# Side-chain replacements in a minibinder against a bacterial antitoxin component

The starting design is a 63-residue minibinder that lays two helices against its target, the antitoxin component of a bacterial toxin-antitoxin system.

Target sequence: MADEVLINKAATIERCVARAREEYGKNPETFASDFTRQDAAILNIQRACEAALDMGQHLIRRERLGVPQSARDVFDLLARGGWITMAMAAKLKPIVGFRNIAVHDYQTLQLPITIAIITTHLDDLLDYPQTILRRDGQGTEA

Starting design: SIMKKIERKINTEIMQALGKINEALQKAKKEEKSGKKKAKLQRQIETVSNLIMEAFDKWNQLQ

Co-folded model of the target and the binder:
Amino acid sequence: MADEVLINKAATIERCVARAREEYGKNPETFASDFTRQDAAILNIQRACEAALDMGQHLIRRERLGVPQSARDVFDLLARGGWITMAMAAKLKPIVGFRNIAVHDYQTLQLPITIAIITTHLDDLLDYPQTILRRDGQGTEA
Amino acid sequence: SIMKKIERKINTEIMQALGKINEALQKAKKEEKSGKKKAKLQRQIETVSNLIMEAFDKWNQLQ
Repeated sequence: MADEVLINKAATIERCVARAREEYGKNPETFASDFTRQDAAILNIQRACEAALDMGQHLIRRERLGVPQSARDVFDLLARGGWITMAMAAKLKPIVGFRNIAVHDYQTLQLPITIAIITTHLDDLLDYPQTILRRDGQGTEA
Repeated sequence: SIMKKIERKINTEIMQALGKINEALQKAKKEEKSGKKKAKLQRQIETVSNLIMEAFDKWNQLQ
């Protein structure tokens, strides 16, 4: 039986990554001065991060991989369980830290971090659910 | 502590400076016509972006 929670969270990550990529790609030269597009990109990155954590937490419970002590610990538990690589876990930990960035404390930091994620790290966010679904399909196919 | 506050401020300045460099590299890459030179610029963008994320990770953990 295919795991519908994993599939739905993967689809959410894919949609959110596509939306963030689209908002930046409309006109990269004006992104830094277009606060509406920045807000849309940031929201989608945050939603992708939440979906990635939800997906991991579901799998950790299903596979009894332990009890995560933090959001970052989710990826360590998945890696110890053989679901993702240690290298992938290391890349995802800083990215998901973005989900909790407080607007009033971090106004000047949101832009460089958002651009770094969009231009260089969106594939890391995409690789994660694809890796999980591929491994899950190997173990769940009849 | 005073040392944690200083380190957080340093990482803030690092991220801001690297962000400006990243924007300049993105513009140069878009304007560059040579595929080989675009690929070199892309590798530089990746290096700068990884440094931004490293500084962010340190900044976030010094709270």

The binder's first helix runs past target residues T108, L109, I115 and T119 to a salt bridge with E29. Its second helix sets I52, M53, F56 and W59 against a largely nonpolar surface that includes target P94, I95, F98, Y106, I113 and I117. Beside this patch, binder N50 hydrogen-bonds to target H121, and binder D57 pairs with target R72.

All structures and binding changes here are computed, not measured, and reflect how a structure prediction model rates each interface. Each variant is built on and compared with the reference, the best design so far.

## Q16N, M53R and F56L

In the starting design, binder Q16 hydrogen-bonds to target T108, M53 nestles among target P94, I95, I113, I117 and H121, and F56 covers target G97, F98, I101 and I113. Replacing all three greatly reduces predicted binding.

The binder shifts, and N16 meets target Q110. R53 forms a salt bridge with target D124 but leaves the isoleucines, while L56 reaches only target P94 and F98. Lost nonpolar packing probably outweighs the new charge pair.

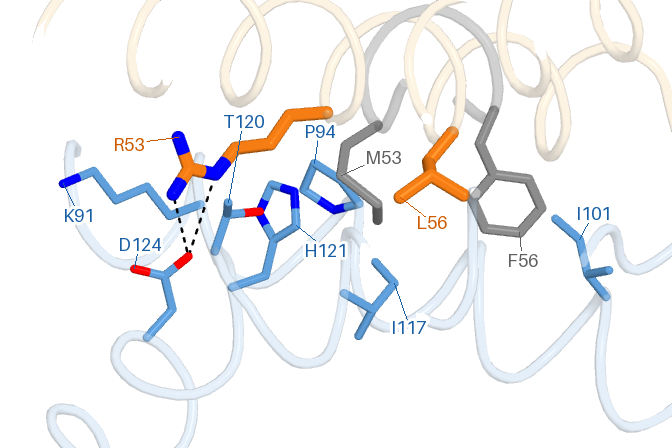
M53R and F56L, with old side chains in gray, new ones in orange and target residues, including P94, H121 and D124, in blue. These views use one predicted model apiece and draw its polar contacts as dashes; the text counts only contacts that most of the models share.

## M15F, W59I and Q63F

Binder M15 lies against target L109 and I113, W59 rests on target Y106 and L109, and the terminal Q63 has no lasting partner. This variant underperforms in silico.

F15 touches target L109 and P112, but neither I59 nor F63 holds a contact. Removing the broad tryptophan ring is a plausible cause, though its effect is not isolated.

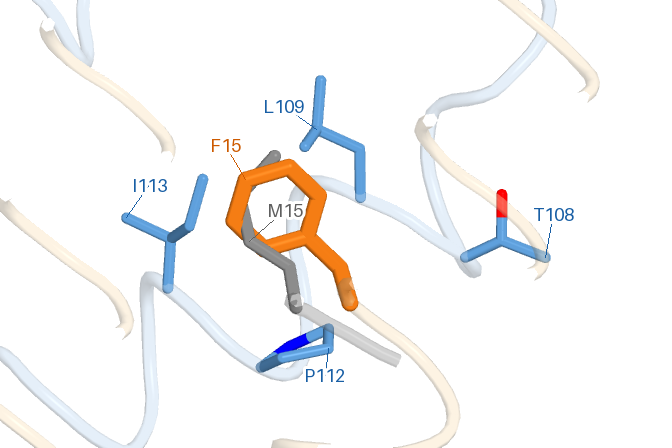
M15F beside target L109, P112 and I113.

## K30R

Binder K30, late in the first helix, makes the salt bridge with target E29. With arginine in its place, predicted binding is improved, and this variant becomes the reference.

R30 lies along target P28 and E29, while binder K27 takes over the salt bridge. Farther away, binder Q61 meets target R72. Arginine's longer, flat-ended side chain appears to add contact surface while a neighbor preserves the charge pairing.

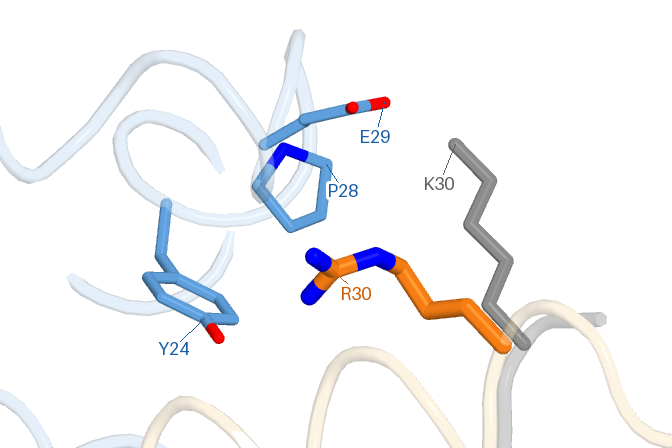
K30R near target Y24, P28 and E29.

## M15I and Q16L

In the reference, binder M15 contacts target L109 and I113, and Q16 only grazes target T108 and L109. The double replacement outperforms the reference in silico, and both changes are carried forward.

I15 sits against target L109 and P112, and L16 settles onto target T108 and L109, although binder E23 loosens from target I115. Surrounding target L109 with branched nonpolar side chains likely helps, but the credit belongs to the pair.

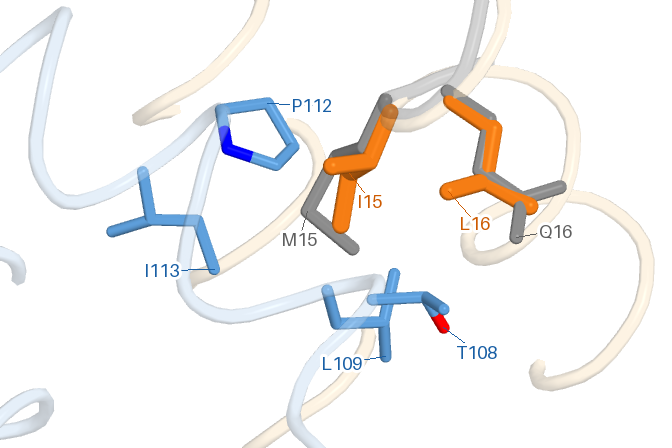
M15I and Q16L with target T108, L109, P112 and I113.

## S49A

Binder S49, in the second helix, sits against target A116 and T120 and hydrogen-bonds to the latter. Alanine leaves predicted binding essentially unchanged, so serine stays.

A49 touches the same residues without the hydrogen bond, and binder M53 loses touch with target H121. The hydroxyl seems to contribute little.

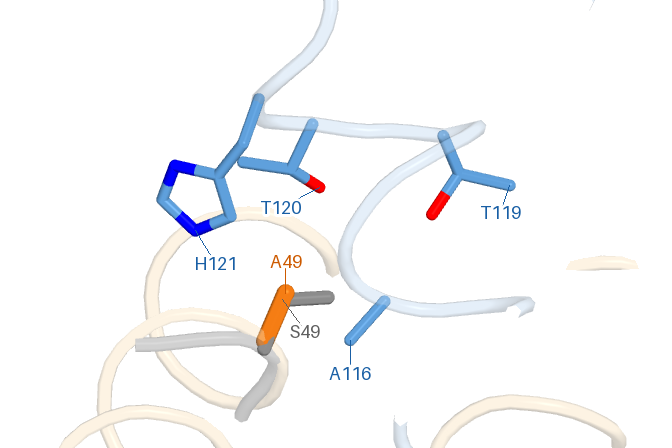
S49A facing target A116 and T120.

## N50D

Binder N50 hydrogen-bonds to target H121, and aspartate offers a similar shape with a negative charge. The variant performs about as well as the reference in silico and is not adopted.

D50 keeps the bond, which suggests that the charge adds little here.

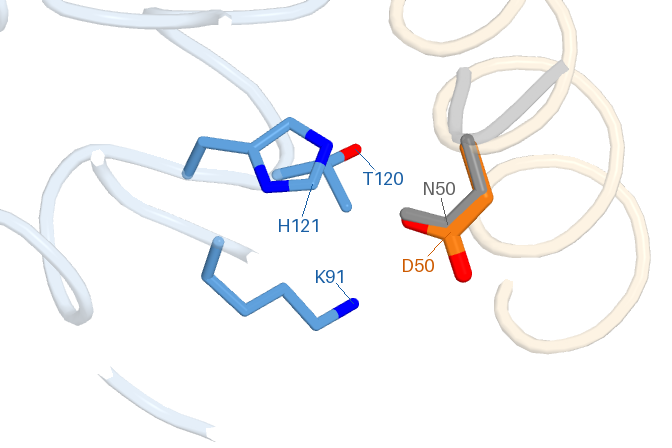
N50D near target K91, T120 and H121.

## E23T and I45T

Binder E23 brushes target I115, while I45 skims target T119 and T120. Predicted binding holds steady with threonine at both positions, and the reference stands.

T23 has no stable partner, and T45 only just reaches target T120. Both positions probably lie too near the rim for these changes to matter.

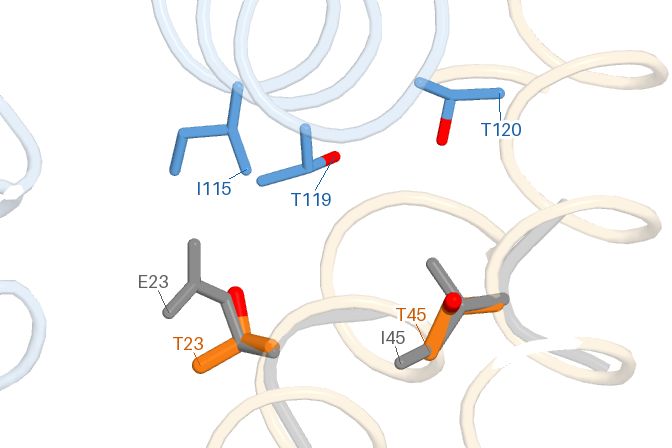
I45T and E23T with target I115, T119 and T120.

## L16F, K27G and M53H

Binder L16 rests on target T108 and L109, K27 pairs with target E29, and M53 fills the hollow lined by target I95, I113 and I117. Together, these replacements sharply reduce predicted binding.

F16 retains only target T108, and G27 cannot form the salt bridge. H53 stays near target P94, I95 and H121 but loses I113 and I117, perhaps because a polar ring fits the hollow less well than flexible methionine. Any of these losses could contribute.

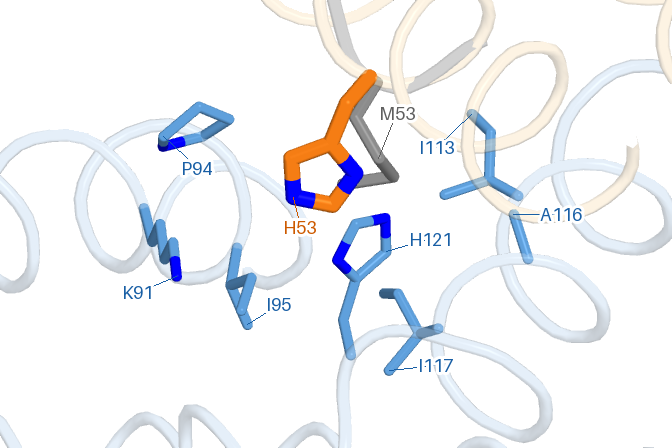
M53H among target P94, I95, I113, I117 and H121.

## I15M, E23I and F56L

Binder I15 contacts target L109 and P112, E23 lightly touches target I115, and F56 lies over target G97, F98 and I113. The variant underperforms the reference in silico.

M15 loses target P112, while I23 gains firmer contact with target I115. L56 meets target P94, F98, I101 and I113, but nearby, binder M53 loses target I113 and binder W59 loses target L109. Leucine may seat the second helix less well than phenylalanine, although reverting position 15 could also cost something.

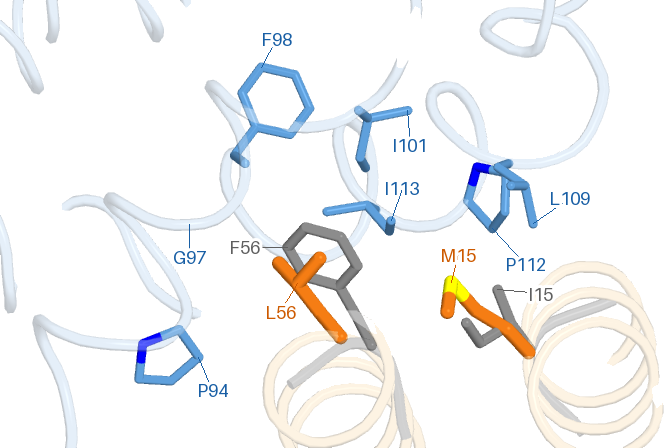
F56L and I15M with target F98, I101, L109, P112 and I113.

## I2P and V48A

Neither binder I2, near the start of the chain, nor V48, in the second helix, engages the target. Predicted binding is about the same after their replacement, and neither change is kept.

The new residues also stay clear of the target. Proline is probably tolerated because a helix's first turn does not need its missing backbone hydrogen.

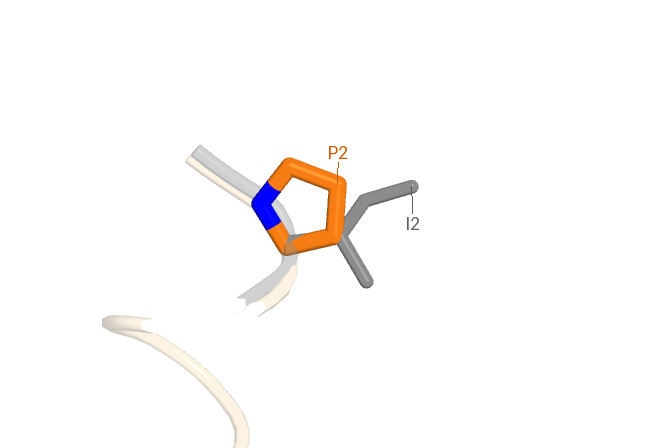
I2P, with no target residue close enough to be drawn.

## N50L

Leucine removes the amide through which binder N50 hydrogen-bonds to target H121. In silico, the variant is on a par with the reference, which keeps asparagine.

L50 makes only glancing contact with the histidine. Taken with N50D, this suggests that the hydrogen bond is dispensable.

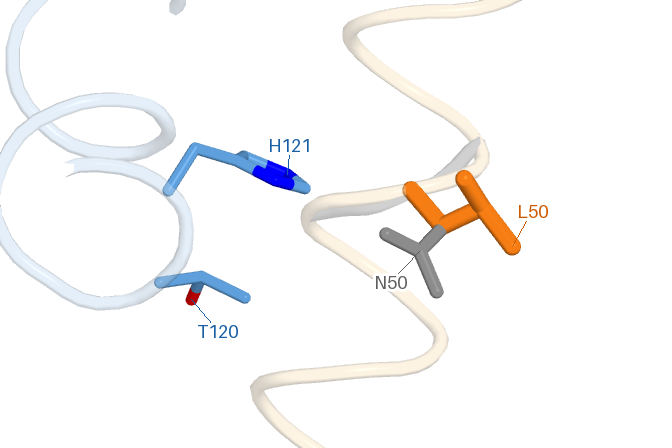
N50L beside target T120 and H121.

## E46Q, I52P and F56L

Along the binder's second helix, E46 touches target T120, I52 contacts target I113 and A116, and F56 covers target G97, F98 and I113. Predicted binding is greatly reduced in this variant.

Q46 keeps its contact, but P52 scarcely reaches target I113, and L56 meets target I101 and I113 while giving up G97 and F98. A mid-helix proline interrupts backbone hydrogen bonding, which likely compounds the loss of the aromatic ring.

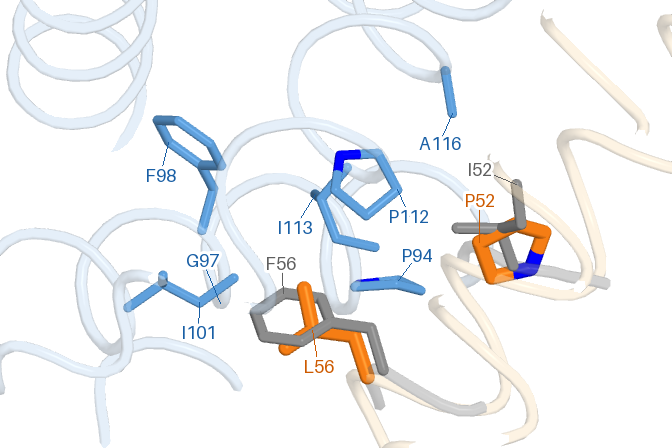
F56L and I52P with target G97, F98, I113 and A116.

## R30I and D57N

Binder R30 lies along target P28 and E29, and D57 forms a salt bridge with target R72 while touching P94. With both charges removed, the design underperforms in silico.

I30 keeps the same neighbors, and N57 holds target R72 through a hydrogen bond instead. Binder E31 now sits close to the like-charged target E29, and several first-helix contacts loosen. Poorer charge complementarity is a reasonable explanation.

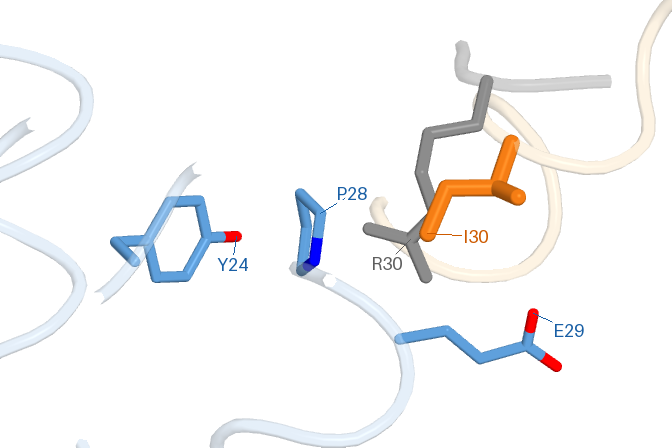
R30I near target Y24, P28 and E29.

## R30N and S49Q

This variant shortens binder R30, which contacts target P28 and E29, and enlarges S49, which sits against target A116 and T120. It underperforms by a wide margin in silico.

N30 hydrogen-bonds to target E29 but loses P28. Q49 hydrogen-bonds to target T119, while binder Q26 loses its hold on that residue and binder M53 leaves target I113. Glutamine may be too bulky for this close approach, though losing the arginine may matter as well.

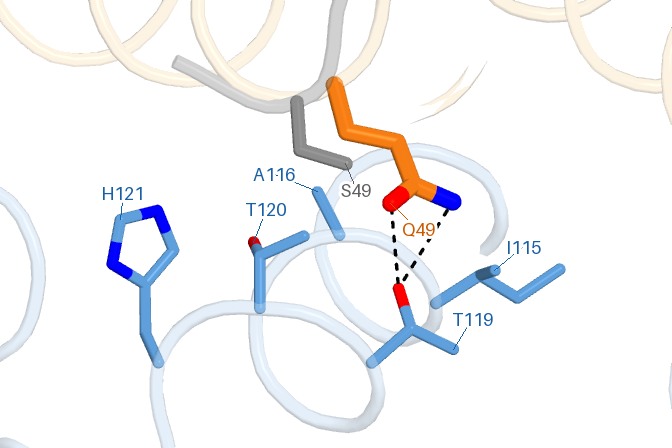
S49Q facing target A116, T119 and T120.

## T12A, Q26L and S49G

Binder T12 touches target L109, Q26 hydrogen-bonds to target T119, and S49 hydrogen-bonds to target T120. Predicted binding is improved with these three replacements, and all enter the reference.

A12 and L26 keep their predecessors' partners through nonpolar contact, while G49 only skims target A116, T120 and H121. Both hydrogen bonds disappear, and binder I15 gains target I113. Smaller residues at 12 and 49 may let the helices settle more snugly, and leucine may suit the methyl group of target T119, but the effects cannot be separated.

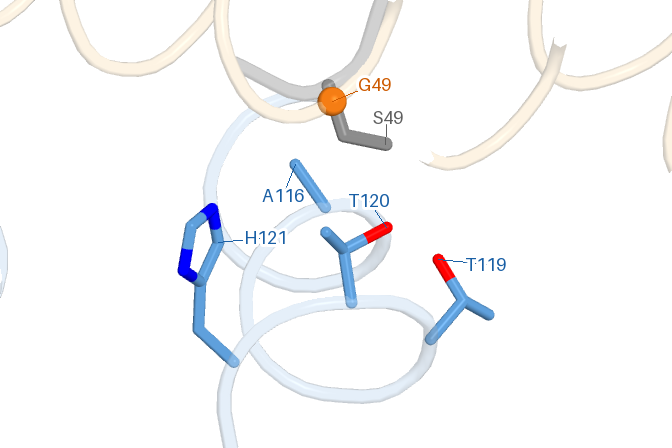
S49G opposite target A116, T120 and H121.

## I15E and M53S

Binder I15 now contacts target L109, P112 and I113, while M53 spans target P94, I95, I113, I117 and H121. Making both polar reduces predicted binding steeply.

E15 loses target I113, and S53 reaches only target H121, to which it hydrogen-bonds. The likely costs are an emptied hollow and a charge placed against nonpolar surface.

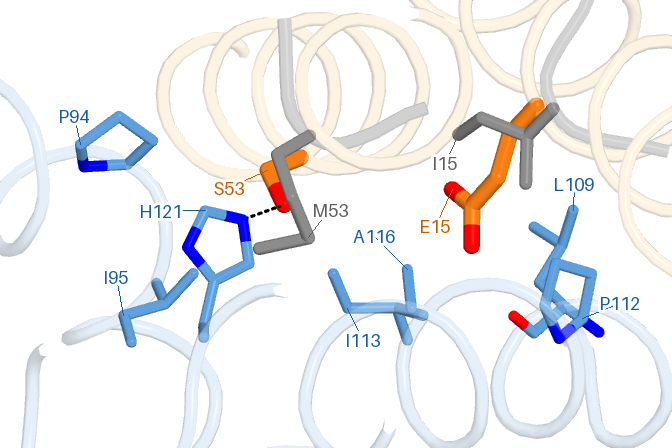
M53S and I15E with target P94, I95, L109, I113 and H121.

## E23M and R43K

Binder E23 is in marginal contact with target I115, and R43 has no regular partner on the target. Predicted binding shows no clear change, and the reference is retained.

M23 merely brushes target A32 and I115, while K43 stays out of the interface. Neither appears to bury enough surface to matter.

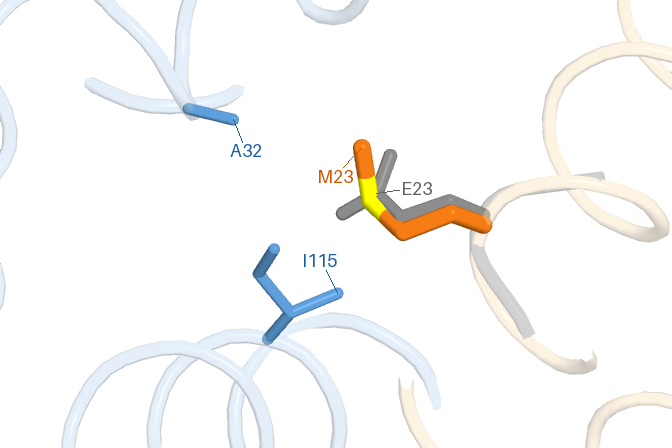
E23M near target A32 and I115.

## E23N and E46Q

Neutral amides replace two binder glutamates, E23 at the edge of target I115 and E46 against target T120. The variant roughly matches the reference in silico and is not carried forward.

Both contacts persist, and binder W59 adds one with target I101. Neither negative charge seems necessary.

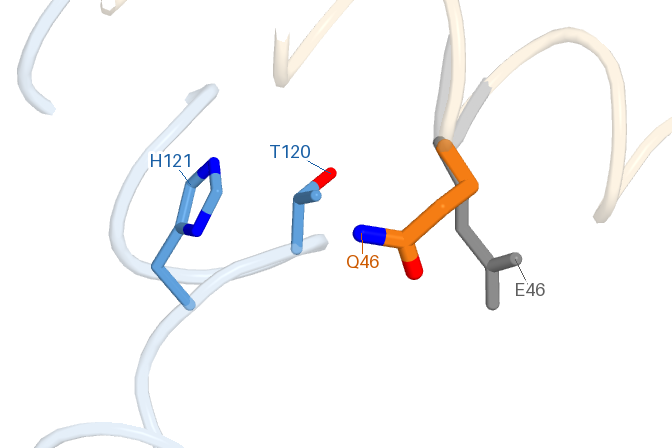
E46Q beside target T120 and H121.

## N22R

Binder N22, in the first helix, faces target I115, A116 and T119 with only faint contact. Arginine here greatly reduces predicted binding, so asparagine stays.

R22 presses against target P112, I115 and A116 and hydrogen-bonds to the P112 backbone. Binder R30 trades its contact with target P28 for a salt bridge with E29. These contacts do not explain so large a drop, though confining a big charged group between the helices may be costly.

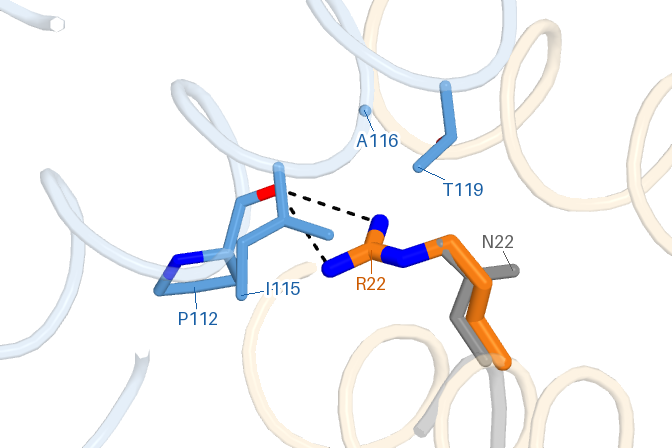
N22R among target P112, I115, A116 and T119.

## The final design

The best design carries T12A, M15I, Q16L, Q26L, K30R and S49G. It far outperforms the starting design in silico, and its interface is predicted with confidence.

Final sequence: SIMKKIERKINAEIILALGKINEALLKAKREEKSGKKKAKLQRQIETVGNLIMEAFDKWNQLQ

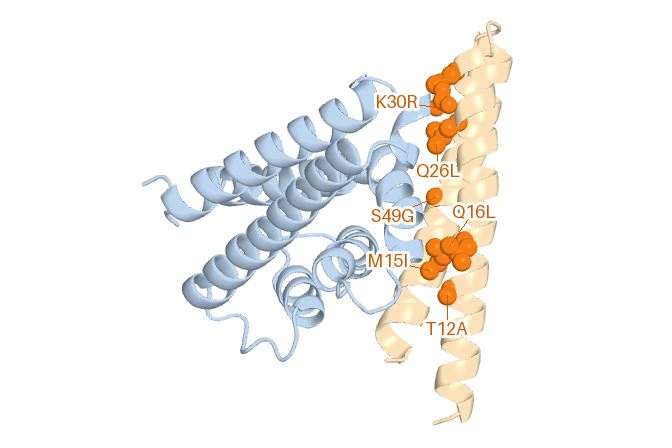
The final complex, with the target in pale blue, the binder in pale orange and side chains that differ from the start as orange spheres.

## What this target wants from a binder

The predictions favor a nonpolar core on the binder's second helix: I52 against target I113 and A116, flexible M53 reaching target I95 and I117, and aromatic F56 and W59 over target F98 and Y106. On the first helix, they favor I15 and L16 around target L109, and L26 against target T119 in combination with small residues at 12 and 49. Most of these preferences are inferred from grouped replacements.

At the edges, the models favor complementary charges, with binder K27 and R30 near target E29 and binder D57 at target R72. Of these, only R30 shows its predicted benefit in isolation. Binder positions 23, 46 and 50 tolerate change, and the hydrogen bonds to target T120 and H121 appear optional.

The predictions argue against polar or charged residues at binder positions 15 and 53, smaller side chains in place of the aromatics, proline in the middle of the second helix, and bulky polar residues at 22 or 49. In these models, a new hydrogen bond or salt bridge does not make up for disrupted nonpolar packing.